Enoyl-CoA hydratase is an enzyme of fatty acid breakdown, and the target here may represent just one domain of it. The site consists of a stretch of β-strand with the loops and helices on either side.

Target sequence: MDMPMELQQAVRAANADDDVRVILLYGKGKAFCSGYDLKQFAEGERGSAPGSQTMPWCPYKDYSQVMHPCTEAFMSLWRSLKPVVCKVHGYAVAGGSDIALCSDIIYMADDALIGYPPSRLWGCPTTAMWVYRVGAEKAKRLLLTGDLIDGQEAARIGLVCKSVPAAELDSETDRLVNRIASVPTNQLFFQKQVINQAVEQMGLASTQRLATIFDGMTRHSPEGVVFQERCREVGFKEVVLERDEGDWGAQGPSSKL

The starting design is a minibinder of 91 residues: MTVTVKADAGDIRAIVSAVFSLVGIDEDDDDVEGDIVVLPFYALDKNGKLRTRKVTIILLDEDGKNSKRVTVTPGDDDKTVTLDIEDFNDN

Predicted complex (target, then binder):
């Protein structure tokens, strides 16, 4: 939970600094972002307020104290008055894909993976960026299966701007940010705001509100409650493997309901 | 803390690598994921030098306890940089 708020603060700091023209966003280590916050949340760790994951479920507390603040923090990248470039290596999954897709321009390594596997069970991409980047049919293809795609496919369908071999990701991204940074801040601001306005007029804000509310509902369906109970019993990673390999269906929610 | 290191002021990746080493971040550590680097980035001039004398790098930590703000100041010969490292949340 603290990371989304710190991201928002970092974006505000960059926007307030007259010497900054562009923000470069990337993950350190072997991957961009894996969405491991879901593990801690599912196993009863930090990151939920009372009534967010306890029964009786309180939609108001889930939305107002957890999900909406996180969505707004991710959206600070979209709302940034300065451009945000994101480079993705390894993987950007779950909440990590929400963060990446709030950027203005994404370059991916050819072999990096992006997706939202929680759409199979226990989640909904709260920023709702998928449909605006790839259109309705491809968004359904990806979110109704939870499938991951690599950088080459992501670029081909327009989810991201470009895919390059992993060894070239840093140099290609540096070339792009240097190109953008040579443009005056006023011009970057003018162009980004006009483009973002067009997307907002396609219903982005209301779609995000629905997705942010529905994320809570996915976690409190009959199968969502069972998912959390099993995560506490056998651990988040084990339950995710069951969900993704089909083993869940043999002993899953229907057999326990 | 303040540290002067050998680095080309126009080589942002070298500067970022030096910062990771100083704060104890191993880029190849398998247990390090989910941390996000926010780099407020400045234009380079035709000679590859920073157009400004100052660069700020913000390193976010997954749980928010070790997030850092690093101010990078090029040395007079452009062969060194001074790194001024402080906790991000001391705002």
């Amino acid at each position: 939970m603290d990371m989304p708020m710190e991201l928002q603060q970092a974006v505000r700091a960059a926007n307030a600094d007259d010497d900054v023209r562009v923000i470069l966003l990337y993950g350190k280590g072997k991957a961009f972002c894996s969405g491991y916050d879901l593990k801690q949340f599912a196993e009863g760790e930090r990151g939920s307020a009372p009534g967010s994951q306890t029964m009786p479920w309180c939609p108001y507390k889930d939305y107002s104290q957890v999900m909406h603040p996180c969505t707004e923090a991710f959206m600070s990248l979209w709302r940034s008055l300065k451009p945000v470039v994101c480079k993705v290596h390894g993987y950007a999954v779950a909440g990590g894909s929400d963060i990446a897709l709030c950027s203005d321009i994404i370059y991916m390594a050819d072999d990096a993976l992006i997706g939202y596997p929680p759409s199979r069970l226990w989640g909904c991409p709260t920023t709702a960026m998928w449909v605006y980047r790839v259109g309705a049919e491809k968004a359904k293809r990806l979110l109704l299966t939870g499938d991951l795609i690599d950088g080459q496919e992501a670029a081909r369908i327009g989810l991201v701007c470009k895919s390059v071999p992993a060894a070239e990701l840093d140099s290609e991204t540096d070339r792009l940010v240097n190109r953008i940074a040579s443009v005056p801040t006023n011009q970057l601001f003018f162009q980004k705001q006009v483009i973002n306005q067009a997307v907002e007029q396609m219903g982005l804000a209301s779609t995000q509100r629905l997705a942010t509310i529905f994320d809570g509902m996915t976690r409190h369906s009959p199968e969502g409650v069972v998912f959390q109970e099993r995560c506490r019993e056998v651990g988040f990673k084990e339950v995710v493997l069951e969900r993704d390999e089909g083993d869940w269906g043999a002993q899953g929610p229907s057999s326990k309901l | 803390m303040t540290v002067t290191v050998k680095a080309d002021a126009g080589d942002i990746r070298a500067i970022v690598s030096a910062v990771f080493s100083l704060v104890g971040i191993d880029e190849d550590d398998d247990d390090v994921e989910g941390d996000i680097v926010v780099l407020p980035f400045y234009a380079l001039d035709k000679n590859g030098k920073l157009r400004t004398r100052k660069v700020t790098i913000i390193l976010l930590d997954e749980d928010g306890k070790n997030s850092k703000r690093v101010t990078v100041t090029p040395g007079d010969d452009d062969k060194t940089v001074t790194l001024d490292i402080e906790d991000f949340n001391d705002n």

All structures and outcomes described here are computed predictions, with no experimental check.

The binder's second strand pairs, backbone to backbone, with the target between R21 and K28. Its side chains point alternately toward target M3, A10 and L25 on one side and V22, L24 and Y26 on the other. Each candidate is compared with the parent sequence, meaning the best design so far.

The first candidate carries V55K, which in this model appears to leave the binder better at binding the target. Neither valine nor lysine makes a steady target contact from this third-strand position, so the contacts do not explain the gain. K55 joins the parent sequence.

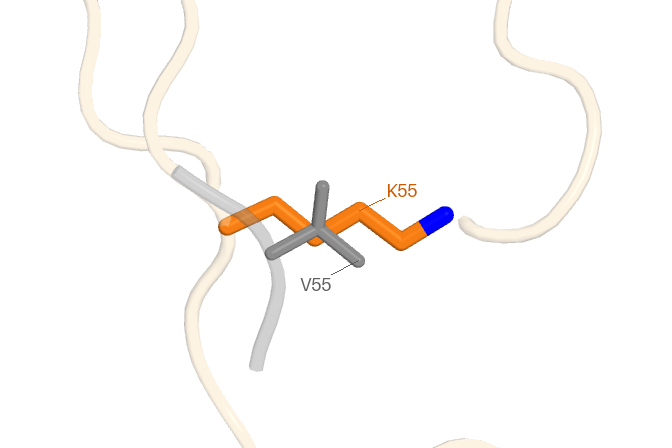
V55K, with the old side chain in gray and the new in orange; target residues, blue in close-ups, are too distant to be drawn here. These views use one predicted model apiece and draw its polar contacts as dashes; a bond that most other predictions lack is treated as absent in the text.

Against the target, A43D+N89S is predicted to perform worse than the parent sequence. Binder A43, on the second strand, rests against target R21, while loop residue N89 only grazes target E6 and Q9. Aspartate might seem a natural partner for arginine, but no reliable complex emerges, and the effects of the two swaps cannot be separated.

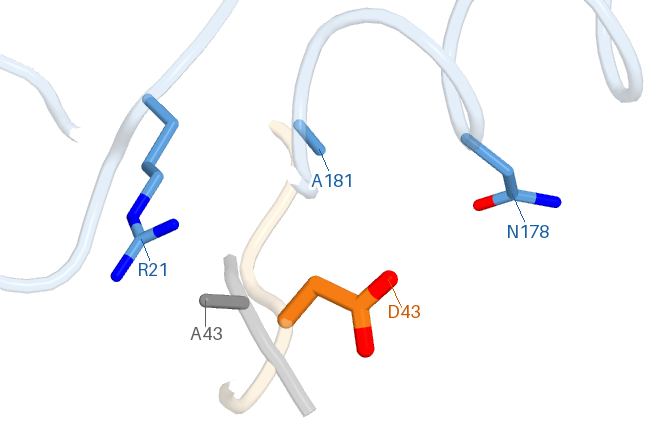
A43D with target R21, N178 and A181.

G34L probably leaves the binder holding the target far less tightly, as modelled. This second-strand glycine lies at the fringe of target K28, A31 and F32, and the leucine candidate cannot be placed with confidence. The position may need glycine's small size or its backbone freedom.

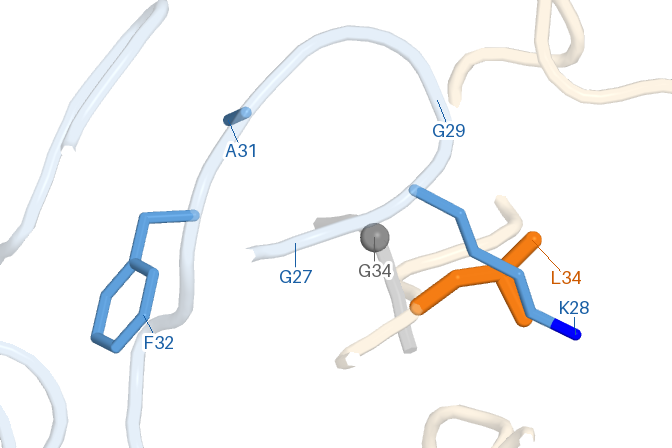
G34L laid onto the parent's pose, with target G27, K28, G29, A31 and F32.

Incorporating K49E is expected to leave affinity about the same. Neither charge finds a lasting partner from this third-strand position. A salt bridge appears elsewhere, between binder R13 and target D170, without evident benefit, and the parent sequence keeps K49.

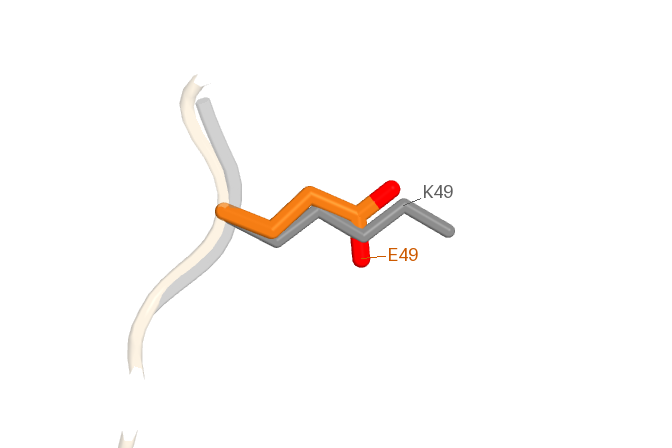
K49E, with no target residue near enough to draw.

For F41P, the computed verdict is strongly detrimental. Binder F41 forms backbone hydrogen bonds with target R21 and V22 and lays its ring against V22, L24 and V177. Proline lacks both the aromatic ring and the amide hydrogen used in strand pairing, which may be why no dependable binding arrangement is found.

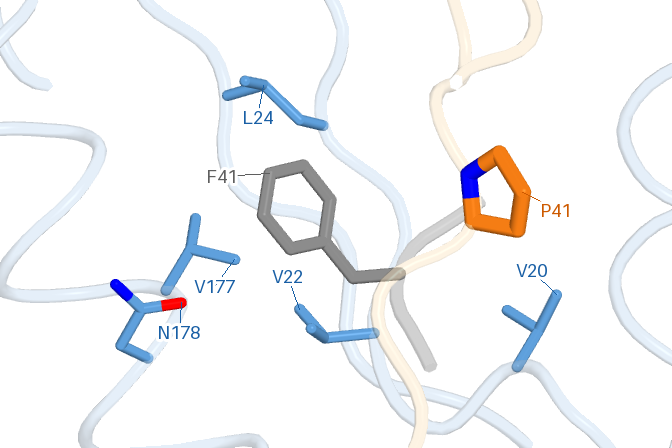
F41P among target V20, V22, L24, V177 and N178.

With D35S+V37A, predicted engagement with the target likely fades. Binder D35 pairs with the backbone of target K28 and forms a salt bridge to its side chain, while binder V37 pairs with and leans on target Y26. Both swaps shorten side chains on the pairing strand and the placement becomes uncertain, but neither can be blamed individually.

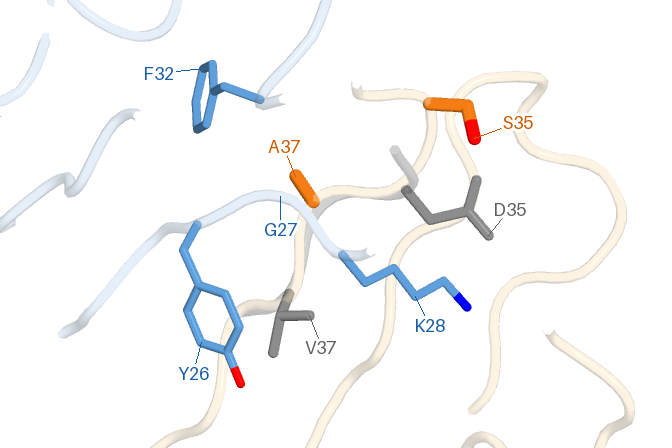
D35S+V37A superimposed on the parent's pose, with target Y26, G27, K28 and F32.

In this model, V38T appears to make the binder much worse at binding. The second-strand valine sits against A10 on a target helix, whereas the threonine candidate has no well-defined pose. The two side chains are nearly the same shape, so the likely cost is a hydroxyl group in nonpolar surroundings.

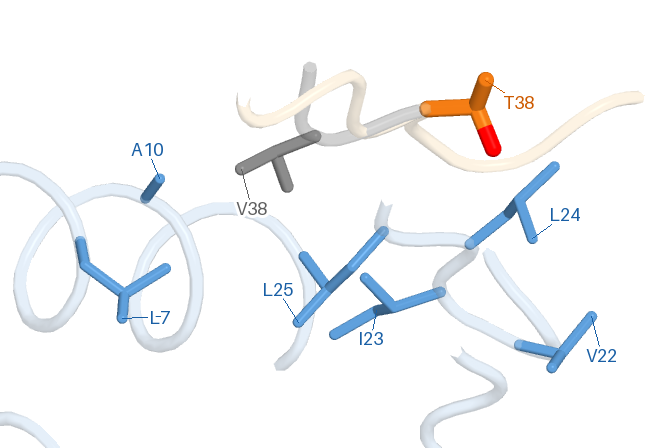
V38T laid onto the parent's pose, with target L7, A10 and V22 through L25.

The A43Y candidate is predicted to fall far below the parent sequence. The small contact between binder A43 and target R21 gives way to an unresolved complex. Together with the earlier aspartate candidate, which also carried another swap, this suggests little room for more than a methyl group.

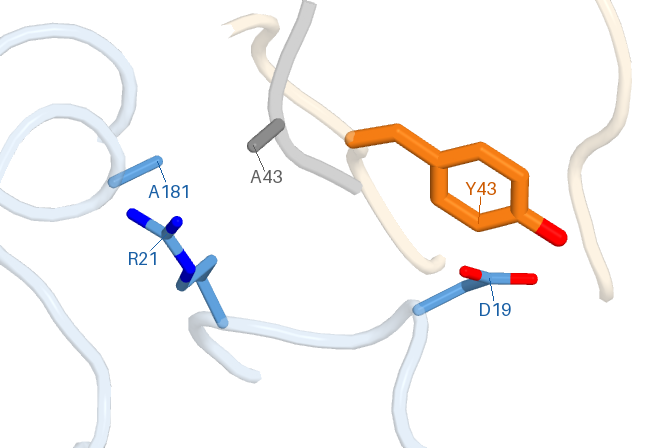
A43Y beside target D19, R21 and A181.

D35L probably leaves the binder gripping the target far more tightly, according to the prediction. The aspartate's contacts with target K28 are exchanged for a leucine lodged among target M3, L7, L25, F32, C33 and I99. Burial in this hydrophobic pocket plausibly outweighs the lost salt bridge.

The pose also shifts, with the strand pairing slipping by one residue: binder G34 now bonds to target K28, and binder I36 to target Y26. Binder loop residues D28 and D30 reach target K30, while binder R13 loses its contacts with target D170 and D174. L35 is carried forward alongside K55.

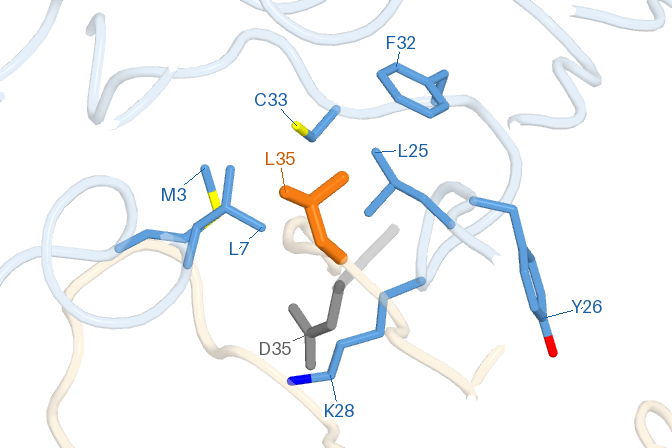
D35L with target M3, L7, L25, Y26, K28, F32 and C33.

Incorporating P40V is expected to reduce affinity. In the shifted strand, proline only skims the target, whereas valine makes backbone hydrogen bonds with target R21 and V22 and touches V22 and V177. That looks favorable locally, but binder V37 loses target A10 and binder L50 loses target A181. Those losses may offset the gain in this setting, and the candidate is set aside.

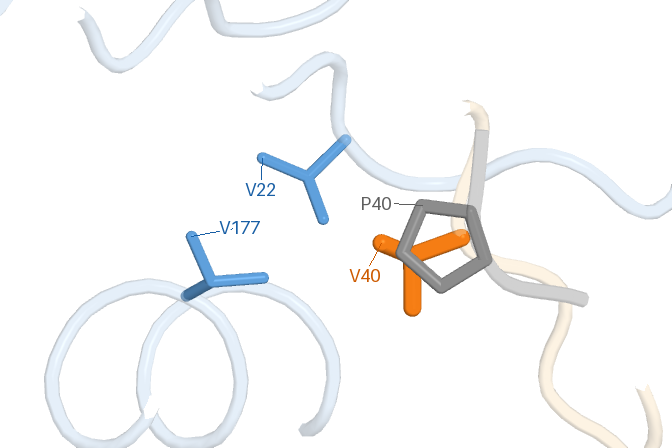
P40V next to target V22 and V177.

The computed verdict on S67T is detrimental. Threonine keeps this binder loop's hydrogen bond to target E6 and adds some packing there. However, binder F88 parts from E6, and binder V37 and L50 part from target A10 and A181. The extra methyl group may slightly unsettle the wider interface.

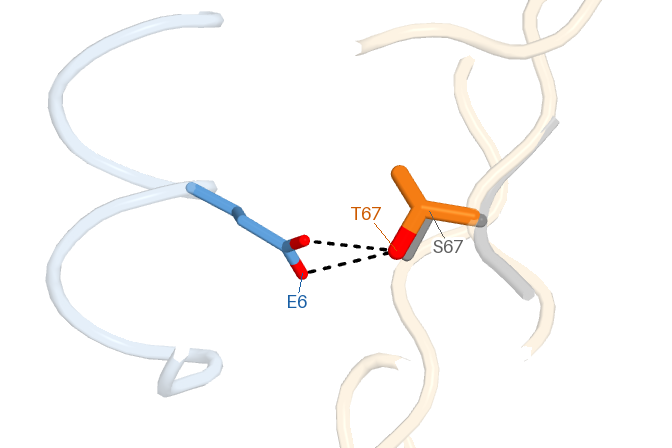
S67T next to target E6.

With G34Q, modelled engagement likely weakens. Glutamine preserves the backbone bond to target K28 and adds packing against it, but the neighboring binder loop rearranges. Binder D28 loses its hydrogen bond to target K30, and binder L35 loses touch with target C33. As with leucine, a side chain here seems to cost more than it supplies.

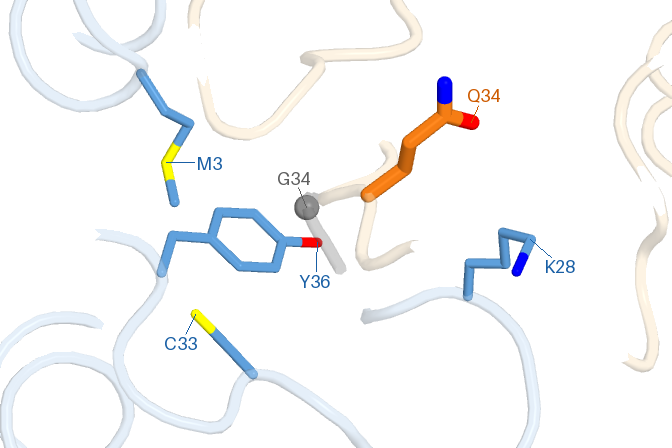
G34Q with target M3, K28, C33 and Y36.

In this model, L60D appears to leave a far poorer binder. From the third strand, L60 covers E6 and L7 of the target helix; with aspartate, no trustworthy pose remains. The swap removes a nonpolar surface and would put a negative charge near a glutamate, either of which could account for the decline.

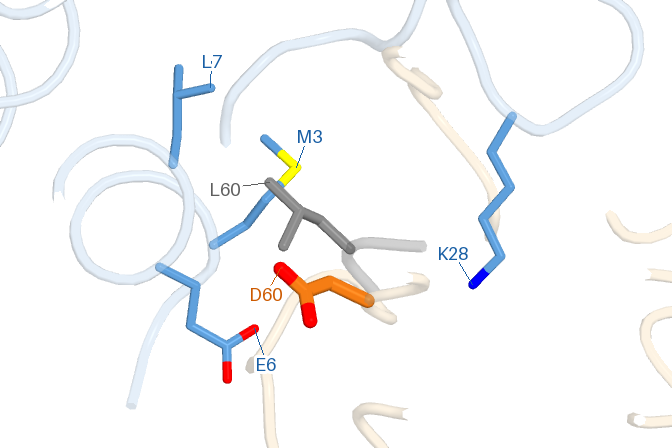
L60D overlaid on the parent's pose, with target M3, E6, L7 and K28.

Against the target, E33Y is predicted to do worse than the parent sequence. The binder's loop glutamate hydrogen-bonds to target S34, while tyrosine rests on target C33 instead. A salt bridge from binder R53 to target D19 also disappears. The aromatic contact apparently does not repay the polar ones lost.

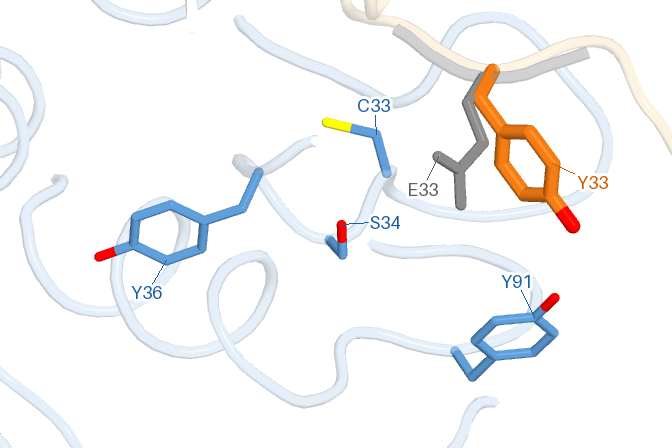
E33Y with target C33, S34, Y36 and Y91.

F20K+I36W probably makes the modelled binding much looser. On the binder's first helix, F20 lies against target K28, whereas lysine, bearing the same charge as K28, scarcely reaches it. Binder W36 retains isoleucine's contacts with target Y26 and K28, but neighboring L35 loses target L7 and C33. A less well filled pocket is a plausible cause, though either swap could be responsible.

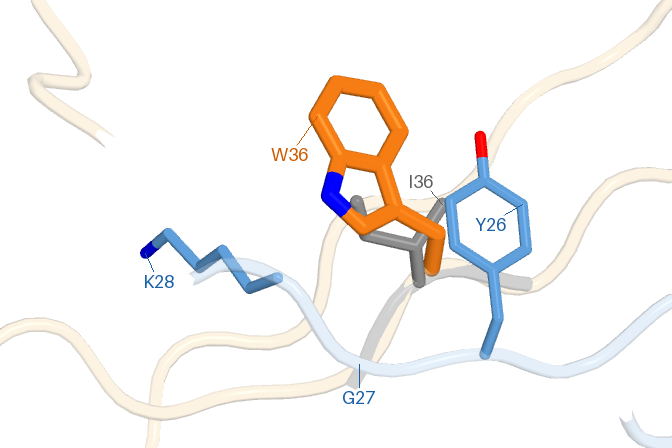
I36W with target Y26, G27 and K28.

Incorporating I36Y is expected to reduce affinity sharply. Isoleucine pairs with the backbone of target Y26, but tyrosine turns up against target M3, L25, F32 and C33, the pocket that binder L35 fills in the parent. The pose shifts, and binder D28 and D30 let go of target K30. A large aromatic residue here seems to disturb the strand's alignment.

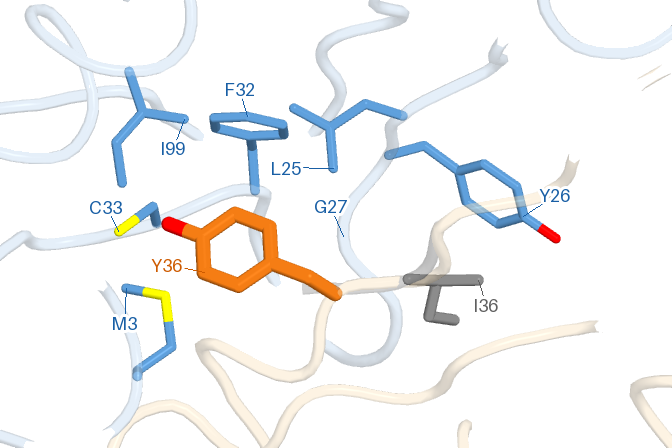
I36Y with target M3, L25, Y26, F32, C33 and I99.

For P40V+F41E, the computed verdict is beneficial. Binder V40 again makes the backbone bonds to target R21 and V22 that proline lacks. Binder F41, which since the shift has lain against target D17, D19 and V20, becomes a glutamate touching D19. Elsewhere, binder Y42 trades a hydrogen bond to target N178 for contact with S182, and binder T52 takes up a bond to N178.

Because P40V alone is unfavorable, F41E makes the difference in this background, although it is untested by itself. A polar side chain may suit this edge and let the strand settle, but the like charge of D19 means the local contacts do not fully explain the gain. Both swaps are kept.

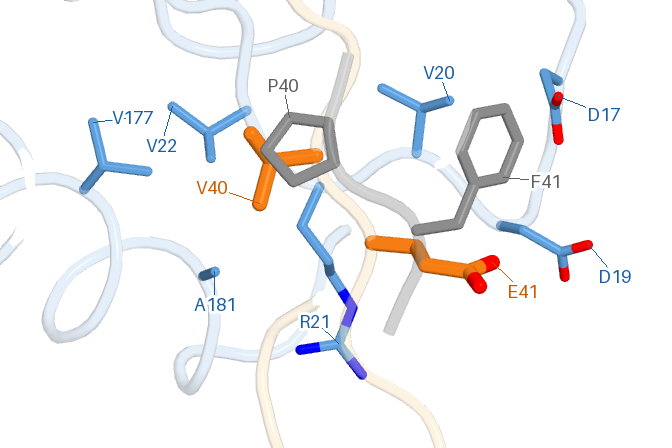
P40V+F41E with target D17, D19, V20, R21, V22, V177 and A181.

The best design overall is V55K+D35L+P40V+F41E, which has a confidently modelled interface and is predicted to bind far better than the starting design.

Final sequence: MTVTVKADAGDIRAIVSAVFSLVGIDEDDDDVEGLIVVLVEYALDKNGKLRTRKKTIILLDEDGKNSKRVTVTPGDDDKTVTLDIEDFNDN

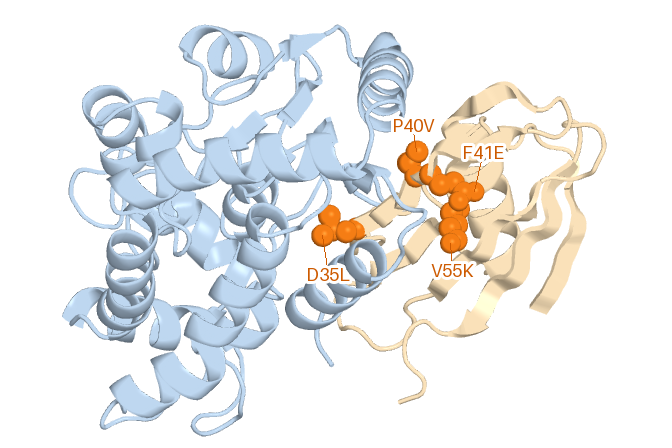
The final complex, with the target in pale blue, the binder in pale orange and the side chains that differ from the start as orange spheres.

The predictions favor a binder that pairs an extended strand with the target, using the backbones of binder positions 34, 36, 38 and 40 against target K28, Y26, L24 and R21/V22. They favor leucine at 35 for the hydrophobic pocket, flanked by glycine at 34 and isoleucine at 36, and a nonpolar L60 against the target helix. Valine at 40 is favored when glutamate at 41 accompanies it. Polar residues suit the rim: glutamate is preferred to tyrosine at binder 33, and in the final complex binder D30 forms a salt bridge with target K30, as does binder K55 with target D17 and D19.

The predictions disfavor larger side chains at binder 34, bulky aromatics at 36, a negative charge at 60 and threonine at 67. In the original strand alignment, they also disfavor threonine at 38, proline at 41 and tyrosine at 43. A new local contact is best judged by whether the rest of the interface stays seated.